# Mutational analysis of an antibody Fv modelled against a PqqD family protein

The target is a PqqD family protein from Bacteroidota, or possibly one domain of it, and the binder is an antibody Fv. All structures are modelled, so every effect on binding described here is a prediction, not a measurement.

Target sequence: MRLKRKLAISENGFIFDPTTGESFSTNNEGIEIIQLLNQQKSDEEIKKYFIENYDIDETGFERSYLDFVTTLRYFNLIEDEQN

Starting heavy and light chains: VH: QVQLVQSGAEVKKPGSSVKVSCKASGGSISDFLVSWVRQAPGQGLEWMGWIYSKYGMTNYAQKFQGRVIITADESSNTAYMELNSLKSEDTAVYYCAKIPMGTRTSDGLTRGQGLDIWGQGTMVTVSS VL: DIVLTQTPLSLPVSLGDQASISCRSSQSVVDSDGYNALHWYLQKPGQSPKLLIYKISDRYSGVPDRFSGSGSGTDFTLKISRVEAEDLGVYFCSQTQPAVRYTFGAGTKLELK

Computed backbone of the complex, before any changes:
């Protein structure tokens, strides 16, 4: 999964689309996922980061991550897989 | 089944702030987007922004960026809209409204369903 | 920003008339899985707006079939086949941009002659 390249991401996770003028913010967990996506980390790398740094199970993370990315896609923040 | 009930009318002085509440019943506020829309007397509708409290996500219209803060409190099932640095042109009825999150399908969430449930409106009058 | 232009701004009718209200967008409403969807609302005197039609032509729950929506590209129409007294009020079109951002038309007041 990749964020759209046009997005500007601040250090505190504020998301800005300069082509539409839209802006977004999210919770702390969302900020970390967005920052890792902005660094072009793979889904597996992001999963590994969260499992290693938080006391969460792999299946629980995978479900929550998929739901969050689906939410980002709903808001048109995710690059389609067949660029 | 979702209903939205807003706080009562307010009279404010220029330069002050207002915070309008929007309490949901018949459903959890975390299951949908709460949008805010205002209507100046005799005028049309103007979208201000929304919150998706499940992830603490907010999106504001450019006109209100920097002046509006939309929040939610899950424990009280209530959303709030705060508008700062009030001017006389901010005199309006302020509505909260629900944007349903789409149903998950094999292709993802379905969108584009409009503002299906509206609160009763809150009159905010800004006068000296 | 997408601008929605409604015509007419005022539409005097007699009960039983057919009414037609136009909404034109400054940019094409893209048909890509619900992006930039177009909706219609009715605001009766002293009431909150109510959703009538979403996604151009889908009637919201409880909306009578005398209401129909149509259009594509930049040109959209709401029709009322036989106006009833309960239909009087101001009609707004709106559109949903990507990231669920809304804009509204200025409104069309449907009123008795």
């Amino acid at each position: 999964m990749r964020l759209k390249r046009k997005l500007a991401i601040s250090e505190n996770g504020f998301i800005f689309d300069p082509t539409t003028g839209e802006s977004f913010s999210t919770n702390n967990e969302g900020i970390e996922i967005i920052q890792l996506l902005n660094q072009q980390k793979s889904d597996e790398e992001i999963k590994k980061y969260f499992i290693e740094n938080y006391d969460i199970d792999e299946t629980g993370f995978e479900r929550s991550y998929l739901d969050f990315v689906t939410t980002l896609r709903y808001f048109n923040l995710i690059e389609d897989e067949q660029n | 089944q979702v209903q939205l009930v807003q706080s009562g009318a307010e009279v404010k002085k220029p330069g002050s702030s207002v915070k309008v509440s929007c309490k949901a019943s018949g459903g959890s506020i975390s299951d949908f987007l709460v949008s805010w829309v205002r209507q100046a007397p005799g005028q049309g509708l103007e979208w201000m922004g929304w919150i998706y409290s499940k992830y603490g996500m907010t999106n504001y219209a450019q006109k209100f960026q920097g002046r509006v803060i939309i929040t939610a409190d899950e424990s009280s099932n209530t959303a709030y809209m705060e508008l700062n640095s009030l001017k006389s042109e901010d005199t309006a009825v302020y509505y909260c409204a629900k944007i349903p999150m789409g149903t998950r399908t094999s292709d993802g969430l379905t969108r584009g369903q409009g503002l299906d449930i509206w609160g009763q409106g809150t009159m905010v009058t800004v006068s000296s | 920003d997408i601008v929605l232009t409604q015509t007419p701004l005022s539409l005097p009718v007699s009960l039983g008339d057919q009414a037609s209200i136009s909404c034109r967008s400054s940019q094409s409403v893209v048909d890509s899985d619900g992006y930039n969807a177009l909706h219609w609302y009715l605001q009766k005197p002293g009431q909150s707006p109510k959703l009538l039609i979403y996604k151009i032509s889908d009637r919201y729950s409880g909306v009578p079939d005398r209401f129909s929506g149509s259009g594509s590209g930049t040109d959209f129409t709401l029709k009322i086949s036989r106006v009833e007294a309960e239909d009087l009020g101001v009609y707004f079109c709106s559109q949903t941009q990507p990231a669920v951002r809304y804009t509204f038309g200025a409104g069309t007041k449907l009123e008795l002659k």

Residues are numbered sequentially along each chain, not by an antibody scheme. The target's site comprises a strand (E22 to S25), a loop (T26 and N27), and two helical stretches, one beginning near E29 and the other carrying D67, T71, Y74 and F75. In the starting design, CDR-H2 spans the strand, the loop and the face around D67, CDR-H3 lies near Y74, and CDR-L3 reaches E22, F24 and F75. Each variant is built on, and compared with, the best design so far, called the reference.

## 1. Heavy-chain K54→I/D107→E

As a variant of the starting design, heavy-chain K54→I/D107→E is a stronger predicted binder. In CDR-H2, K54 forms a salt bridge with target D67, whereas I54 packs against S64 and F68. In CDR-H3, E107 only grazes target T70. The pose shifts, and heavy-chain Y55 loses its hydrogen bond to D67 but settles against target E29, G30 and I33. Better nonpolar packing may outweigh the lost polar contacts, although the two mutations cannot be separated. Both are carried forward.

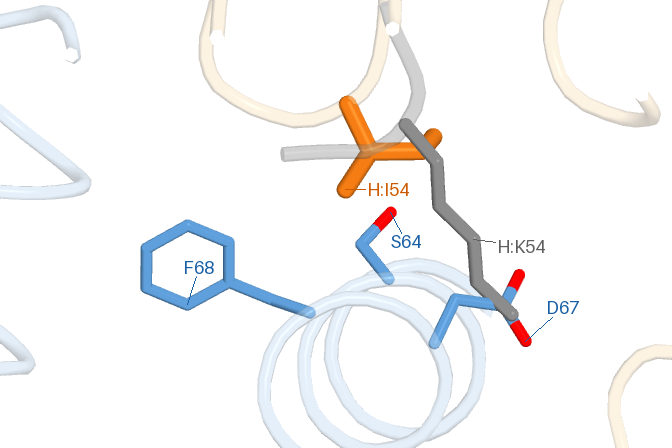
Heavy-chain K54→I near target S64, D67 and F68, with the old binder laid onto the new pose, the old side chain gray, the new one orange and target residues blue. Throughout, dashed lines are the polar contacts of just the one model drawn; only those that persist from model to model count as bonds in the text.

## 2. Heavy-chain Y55→F/G102→P

Computationally, the binder carrying heavy-chain Y55→F/G102→P binds more favorably than the reference. F55 keeps the tyrosine's backbone hydrogen bonds to target T26 and N27 and all of its packing, so the hydroxyl appears dispensable. In CDR-H3, P102 rests on target T70 and Y74, where glycine has no steady contact, and may also stiffen the loop. Heavy-chain M101 gains packing on T71 and Y74, while L109 withdraws from Y74 and F75. The pair enters the reference, with the credit unresolved.

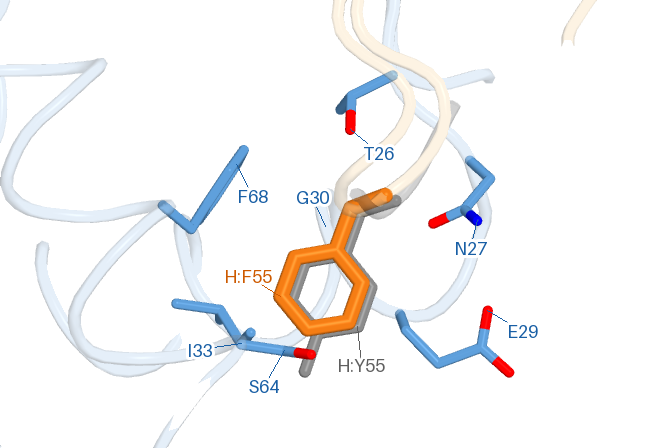
Heavy-chain Y55→F with target T26, N27, E29, G30, I33, S64 and F68.

## 3. Heavy-chain F55→L/R111→S

In the heavy-chain F55→L/R111→S mutant, predicted binding is greatly diminished. L55 retains the backbone hydrogen bonds and touches target G30 and F68, but no longer reaches E29, I33 or S64. In CDR-H3, S111 still contacts target Y74 but lacks the arginine's hydrogen bond to its backbone. Either smaller side chain could be responsible, and neither is kept.

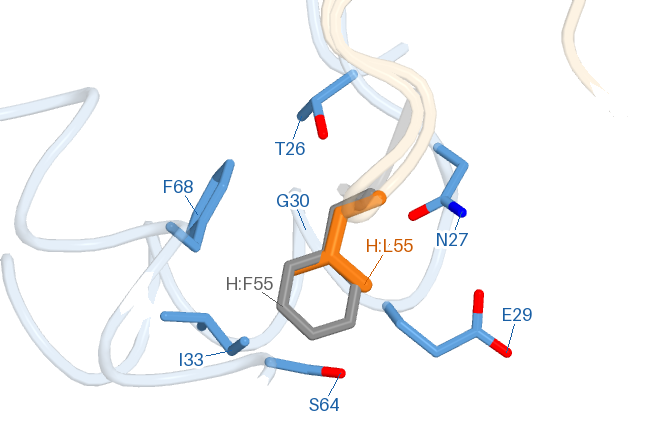
Heavy-chain F55→L with target E29, G30, I33, S64 and F68.

## 4. Heavy-chain P102→R/L109→P

In our computational screen, heavy-chain P102→R/L109→P is predicted to leave binding about unchanged. R102 gives up the proline's packing on target T70 and Y74. P109 packs on Y74 and forms a backbone hydrogen bond with it, where leucine makes only a glancing contact. Support for Y74 seems to move from one part of CDR-H3 to another, and the reference stands.

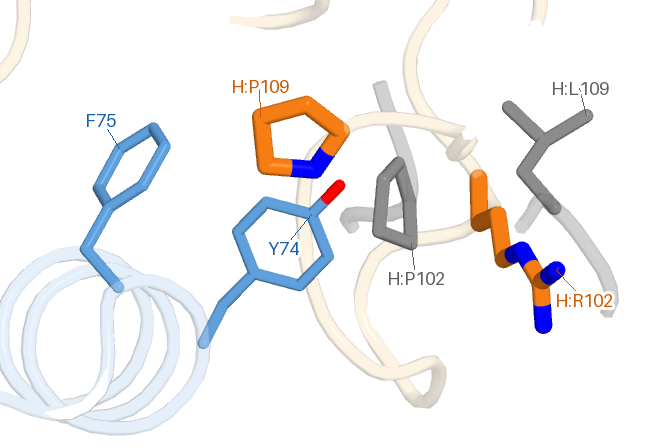
Heavy-chain P102→R/L109→P near target Y74 and F75, with the old binder laid onto the new pose.

## 5. Heavy-chain G56→E

Introduced into the reference, heavy-chain G56→E produces a large loss in predicted binding. This CDR-H2 glycine lightly brushes target S25, T26 and N27. Glutamate packs on N27, and the pose shifts. There may be too little room for a side chain here, or the loop may need a backbone conformation that favors glycine. G56 is retained.

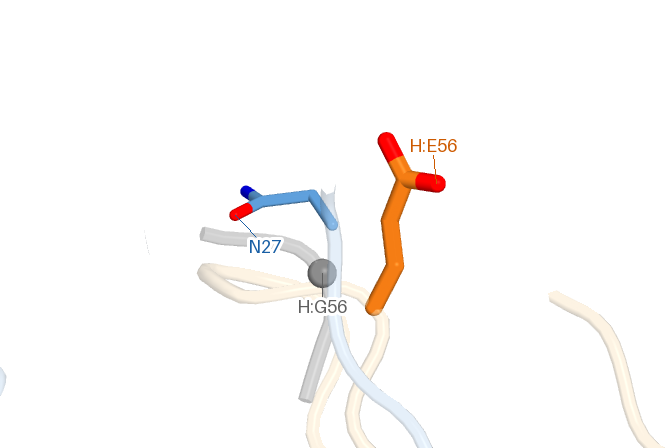
Heavy-chain G56→E beside target N27.

## 6. Light-chain R101→G

As a variant of the reference, light-chain R101→G is a far weaker predicted binder. The CDR-L3 arginine forms a salt bridge with target E22, whereas glycine makes no steady contact, and the Fv adopts a different pose. The arginine may help orient the binder, or glycine may loosen the loop. The mutation is discarded.

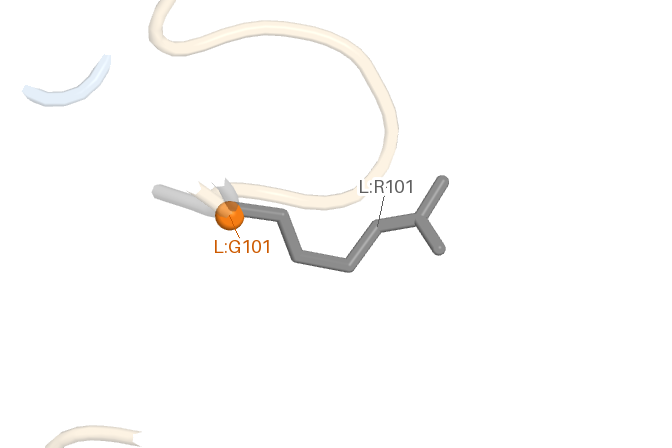
Light-chain R101→G, with the old binder laid onto the new pose and no target residue close enough to be drawn.

## 7. Heavy-chain T58→I

Computationally, the binder carrying heavy-chain T58→I binds less favorably than the reference. Both residues form a backbone-to-backbone hydrogen bond with target S25, so the direct contact does not explain the decline. Elsewhere, heavy-chain Y52 loses its hydrogen bond to target T71 and M101 leaves F75, suggesting an indirect effect. Threonine stays.

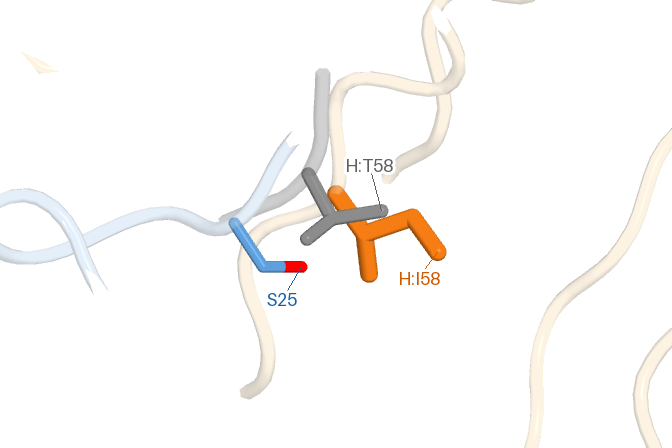
Heavy-chain T58→I beside target S25.

## 8. Heavy-chain Y52→K

In the heavy-chain Y52→K mutant, predicted binding is enhanced. The CDR-H2 tyrosine packs on target T71 and hydrogen-bonds to it, whereas lysine forms a salt bridge with D67. This acidic residue thus regains the kind of partner it lost with K54, now alongside the packing of I54. The charge pairing plausibly accounts for the gain, despite heavy-chain M101 slipping off target F75. K52 joins the reference.

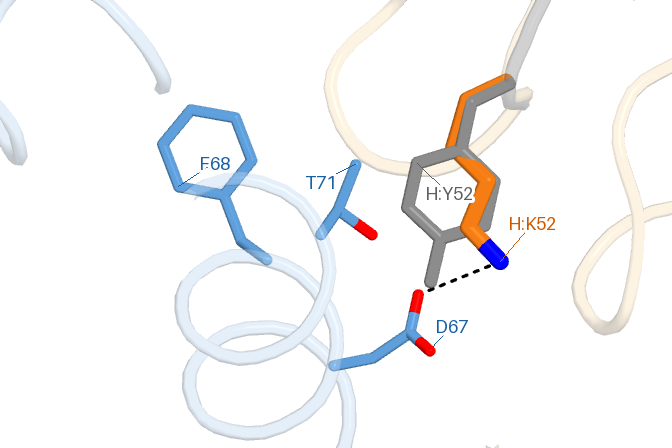
Heavy-chain Y52→K with target D67, F68 and T71.

## 9. Heavy-chain T58→D

In our computational screen, heavy-chain T58→D is predicted to weaken binding sharply. The backbone hydrogen bond with target S25 persists, and heavy-chain I54 and light-chain R101 even gain contacts with D67 and E22, respectively. The contacts therefore offer no explanation. Since isoleucine also fares poorly, threonine's small, branched, uncharged polar side chain may best suit this pairing with the strand. It is again retained.

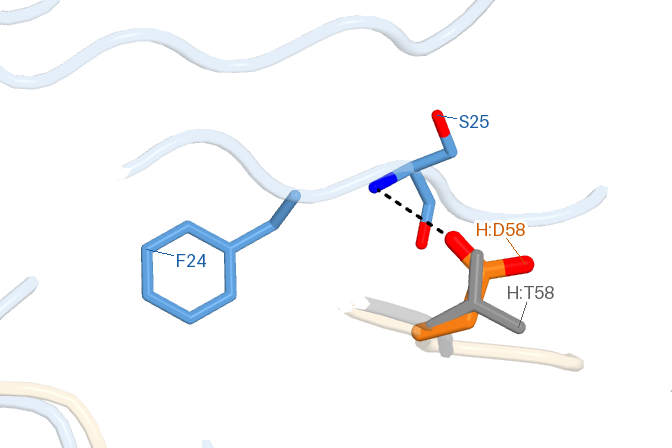
Heavy-chain T58→D beside target F24 and S25.

## 10. Heavy-chain S30→R

Introduced into the reference, heavy-chain S30→R produces essentially no net change in predicted binding. The CDR-H1 serine just skims target D67, while arginine hydrogen-bonds to S64. Heavy-chain R104 gains a backbone hydrogen bond with D67 but lies against the like-charged target R63, and the salt bridge from K52 to D67 disappears. These changes appear to cancel, and the mutation is not adopted.

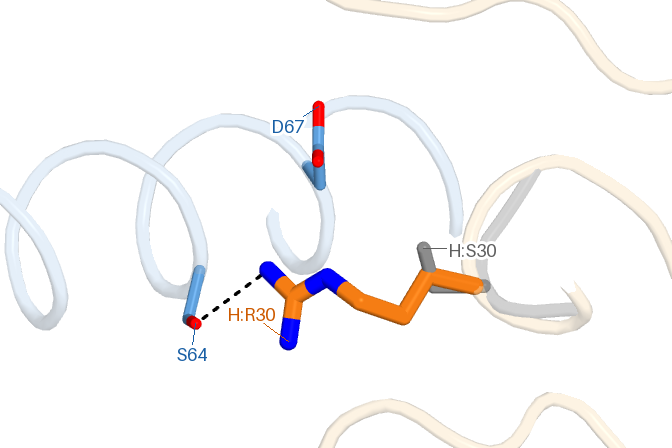
Heavy-chain S30→R with target S64 and D67.

## 11. Heavy-chain L33→R/L109→N

As a variant of the reference, heavy-chain L33→R/L109→N is a much weaker predicted binder. The leucines have only marginal contact with target F75 and Y74, respectively. In CDR-H1, R33 forms a salt bridge with target D67 and a hydrogen bond with T71, while N109 makes no steady contact. The pose shifts, taking heavy-chain W50 off target F24 and M101 off T71 and Y74. The new polar contacts apparently fail to repay this lost packing, and both leucines stay.

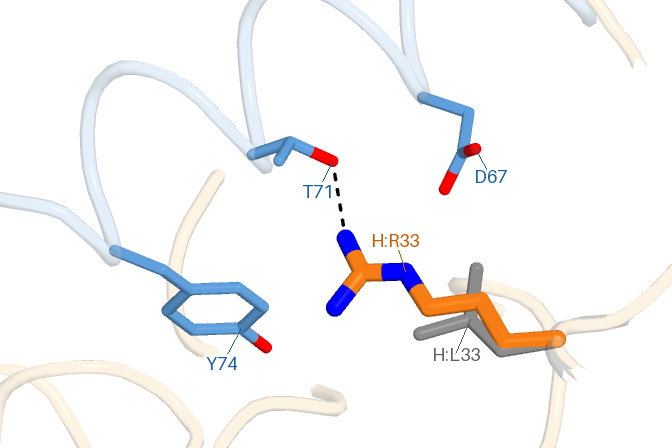
Heavy-chain L33→R near target D67, T71 and Y74, with the old binder laid onto the new pose.

## 12. Heavy-chain M101→F

Computationally, the binder carrying heavy-chain M101→F binds more favorably than the reference. Methionine packs on target T71 and Y74, and phenylalanine covers both while also reaching F75. A broad, rigid ring probably complements this aromatic helix face better than a flexible chain does. F101 is carried forward.

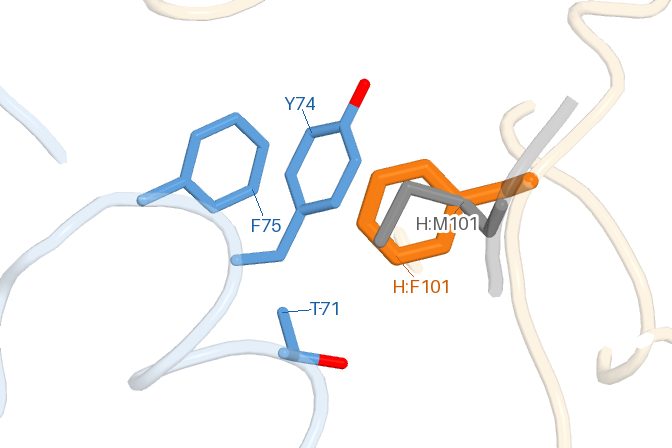
Heavy-chain M101→F with target T71, Y74 and F75.

## 13. Heavy-chain K52→R/N59→W

In the heavy-chain K52→R/N59→W mutant, predicted binding is diminished. R52 keeps the positive charge but contacts target T71 instead of pairing with D67. In CDR-H2, W59 preserves the asparagine's hydrogen bond to the backbone of target S23, adds one to E22, and packs along E22 to F24, while light-chain A99 loses F24. The missing salt bridge or crowding by tryptophan could each be the cause. Neither mutation is kept.

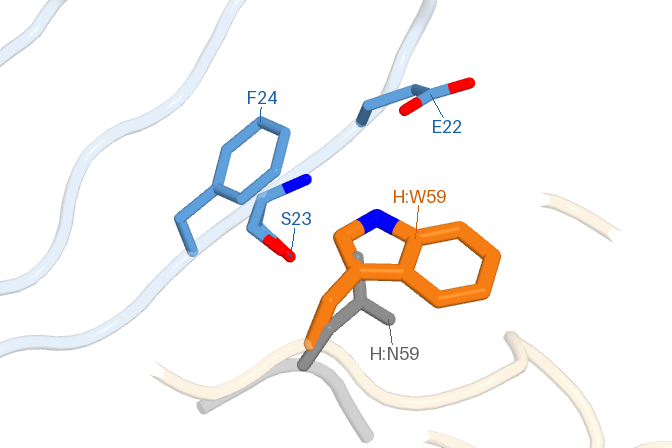
Heavy-chain N59→W with target E22, S23 and F24.

## 14. Light-chain V100→W

In our computational screen, light-chain V100→W is predicted to weaken binding. The CDR-L3 valine packs on target Y74 and F75, and tryptophan extends this contact to F24. No lost contact explains the result, though the bulky ring may fit poorly among these aromatics. Valine remains.

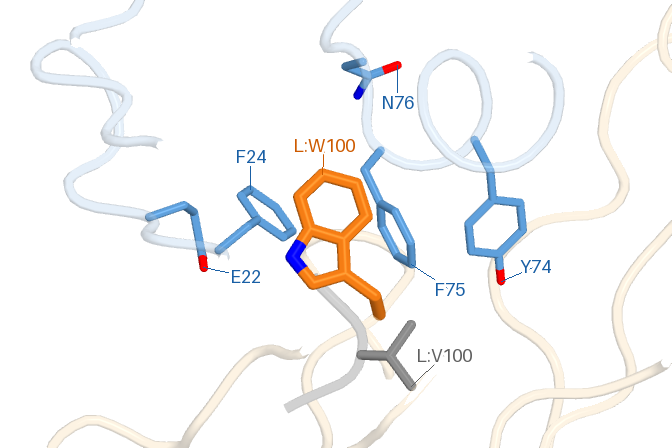
Light-chain V100→W with target F24, Y74 and F75.

## 15. Heavy-chain K52→H

Introduced into the reference, heavy-chain K52→H produces a large loss in predicted binding. Histidine, shorter and mostly neutral, abandons the salt bridge with target D67 to pack on and hydrogen-bond to T71. Tyrosine and arginine engage T71 in the same way, and only lysine pairs with D67, which supports the inference that this position is best used for the salt bridge. K52 is retained.

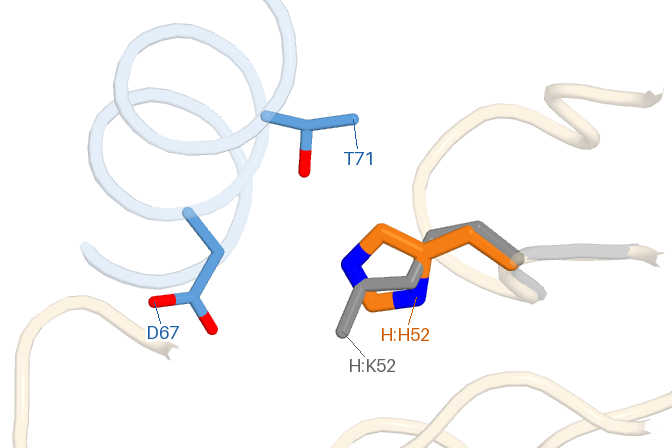
Heavy-chain K52→H with target D67 and T71.

## 16. Heavy-chain F101→G/light-chain A99→S

As a variant of the reference, heavy-chain F101→G/light-chain A99→S is a weaker predicted binder. Glycine forfeits the ring's packing on target T71, Y74 and F75, although neighboring P102 picks up T71. In CDR-L3, S99 adds a hydrogen bond to target E22 but loses the alanine's contact with F24. Reduced nonpolar packing is the likely cause, but the two contributions are not isolated. The reference is unchanged.

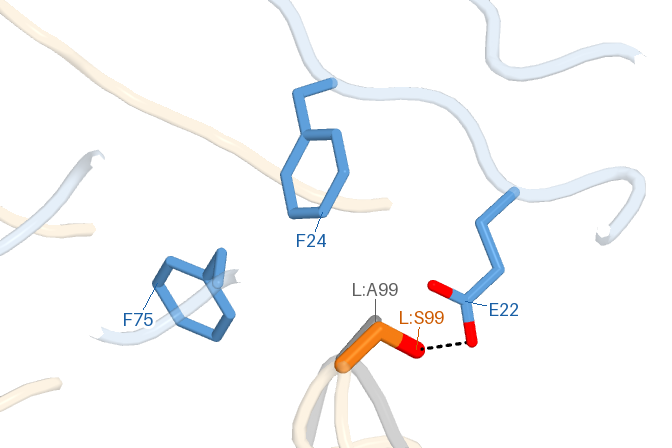
Light-chain A99→S with target E22, F24 and F75.

## The final design and what the target favors

The best design is variant 12, which carries heavy-chain Y52→K/K54→I/Y55→F/M101→F/G102→P/D107→E and the original light chain. It is predicted to bind far better than the starting design, and its interface is modelled with confidence.

Final sequences: VH: QVQLVQSGAEVKKPGSSVKVSCKASGGSISDFLVSWVRQAPGQGLEWMGWIKSIFGMTNYAQKFQGRVIITADESSNTAYMELNSLKSEDTAVYYCAKIPFPTRTSEGLTRGQGLDIWGQGTMVTVSS VL: DIVLTQTPLSLPVSLGDQASISCRSSQSVVDSDGYNALHWYLQKPGQSPKLLIYKISDRYSGVPDRFSGSGSGTDFTLKISRVEAEDLGVYFCSQTQPAVRYTFGAGTKLELK

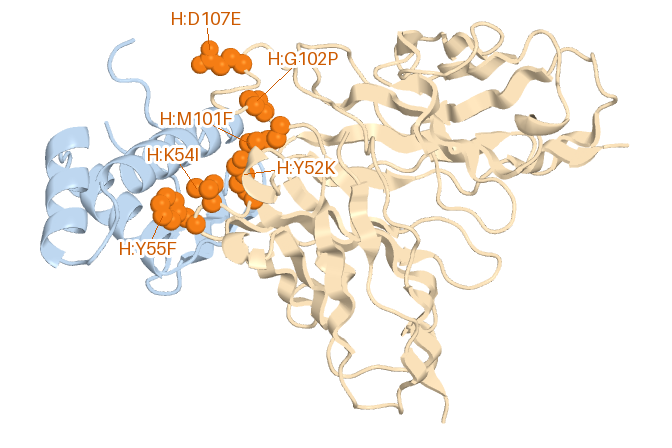
The final complex, with the target pale blue, the binder pale orange and side chains that differ from the start as orange spheres.

The predictions favor close nonpolar coverage of target F24, Y74 and F75. Phenylalanine suits heavy-chain position 101 and a compact valine suits light-chain position 100, with heavy-chain W50, M57 and P102 and light-chain A99 completing the surface. Heavy-chain R111 adds a hydrogen bond to the backbone of Y74.

In CDR-H2, the models favor lysine at 52, paired with target D67. The best designs also have a nonpolar residue at 54 and an aromatic ring at 55, the latter reaching target E29, G30, I33, S64 and F68, although neither was changed alone. Heavy-chain F55, T58 and N59 hydrogen-bond along the target's strand and loop, where glycine at 56 and threonine at 58 are preferred. Light-chain R101 appears worth keeping, even though its salt bridge with E22 is absent from the final model.

The predictions disfavor acidic residues at heavy-chain 56 and 58, histidine at heavy-chain 52, and tryptophan at light-chain 100 or glycine at light-chain 101. They also caution against new polar contacts that come at the expense of packing on the target's aromatic residues.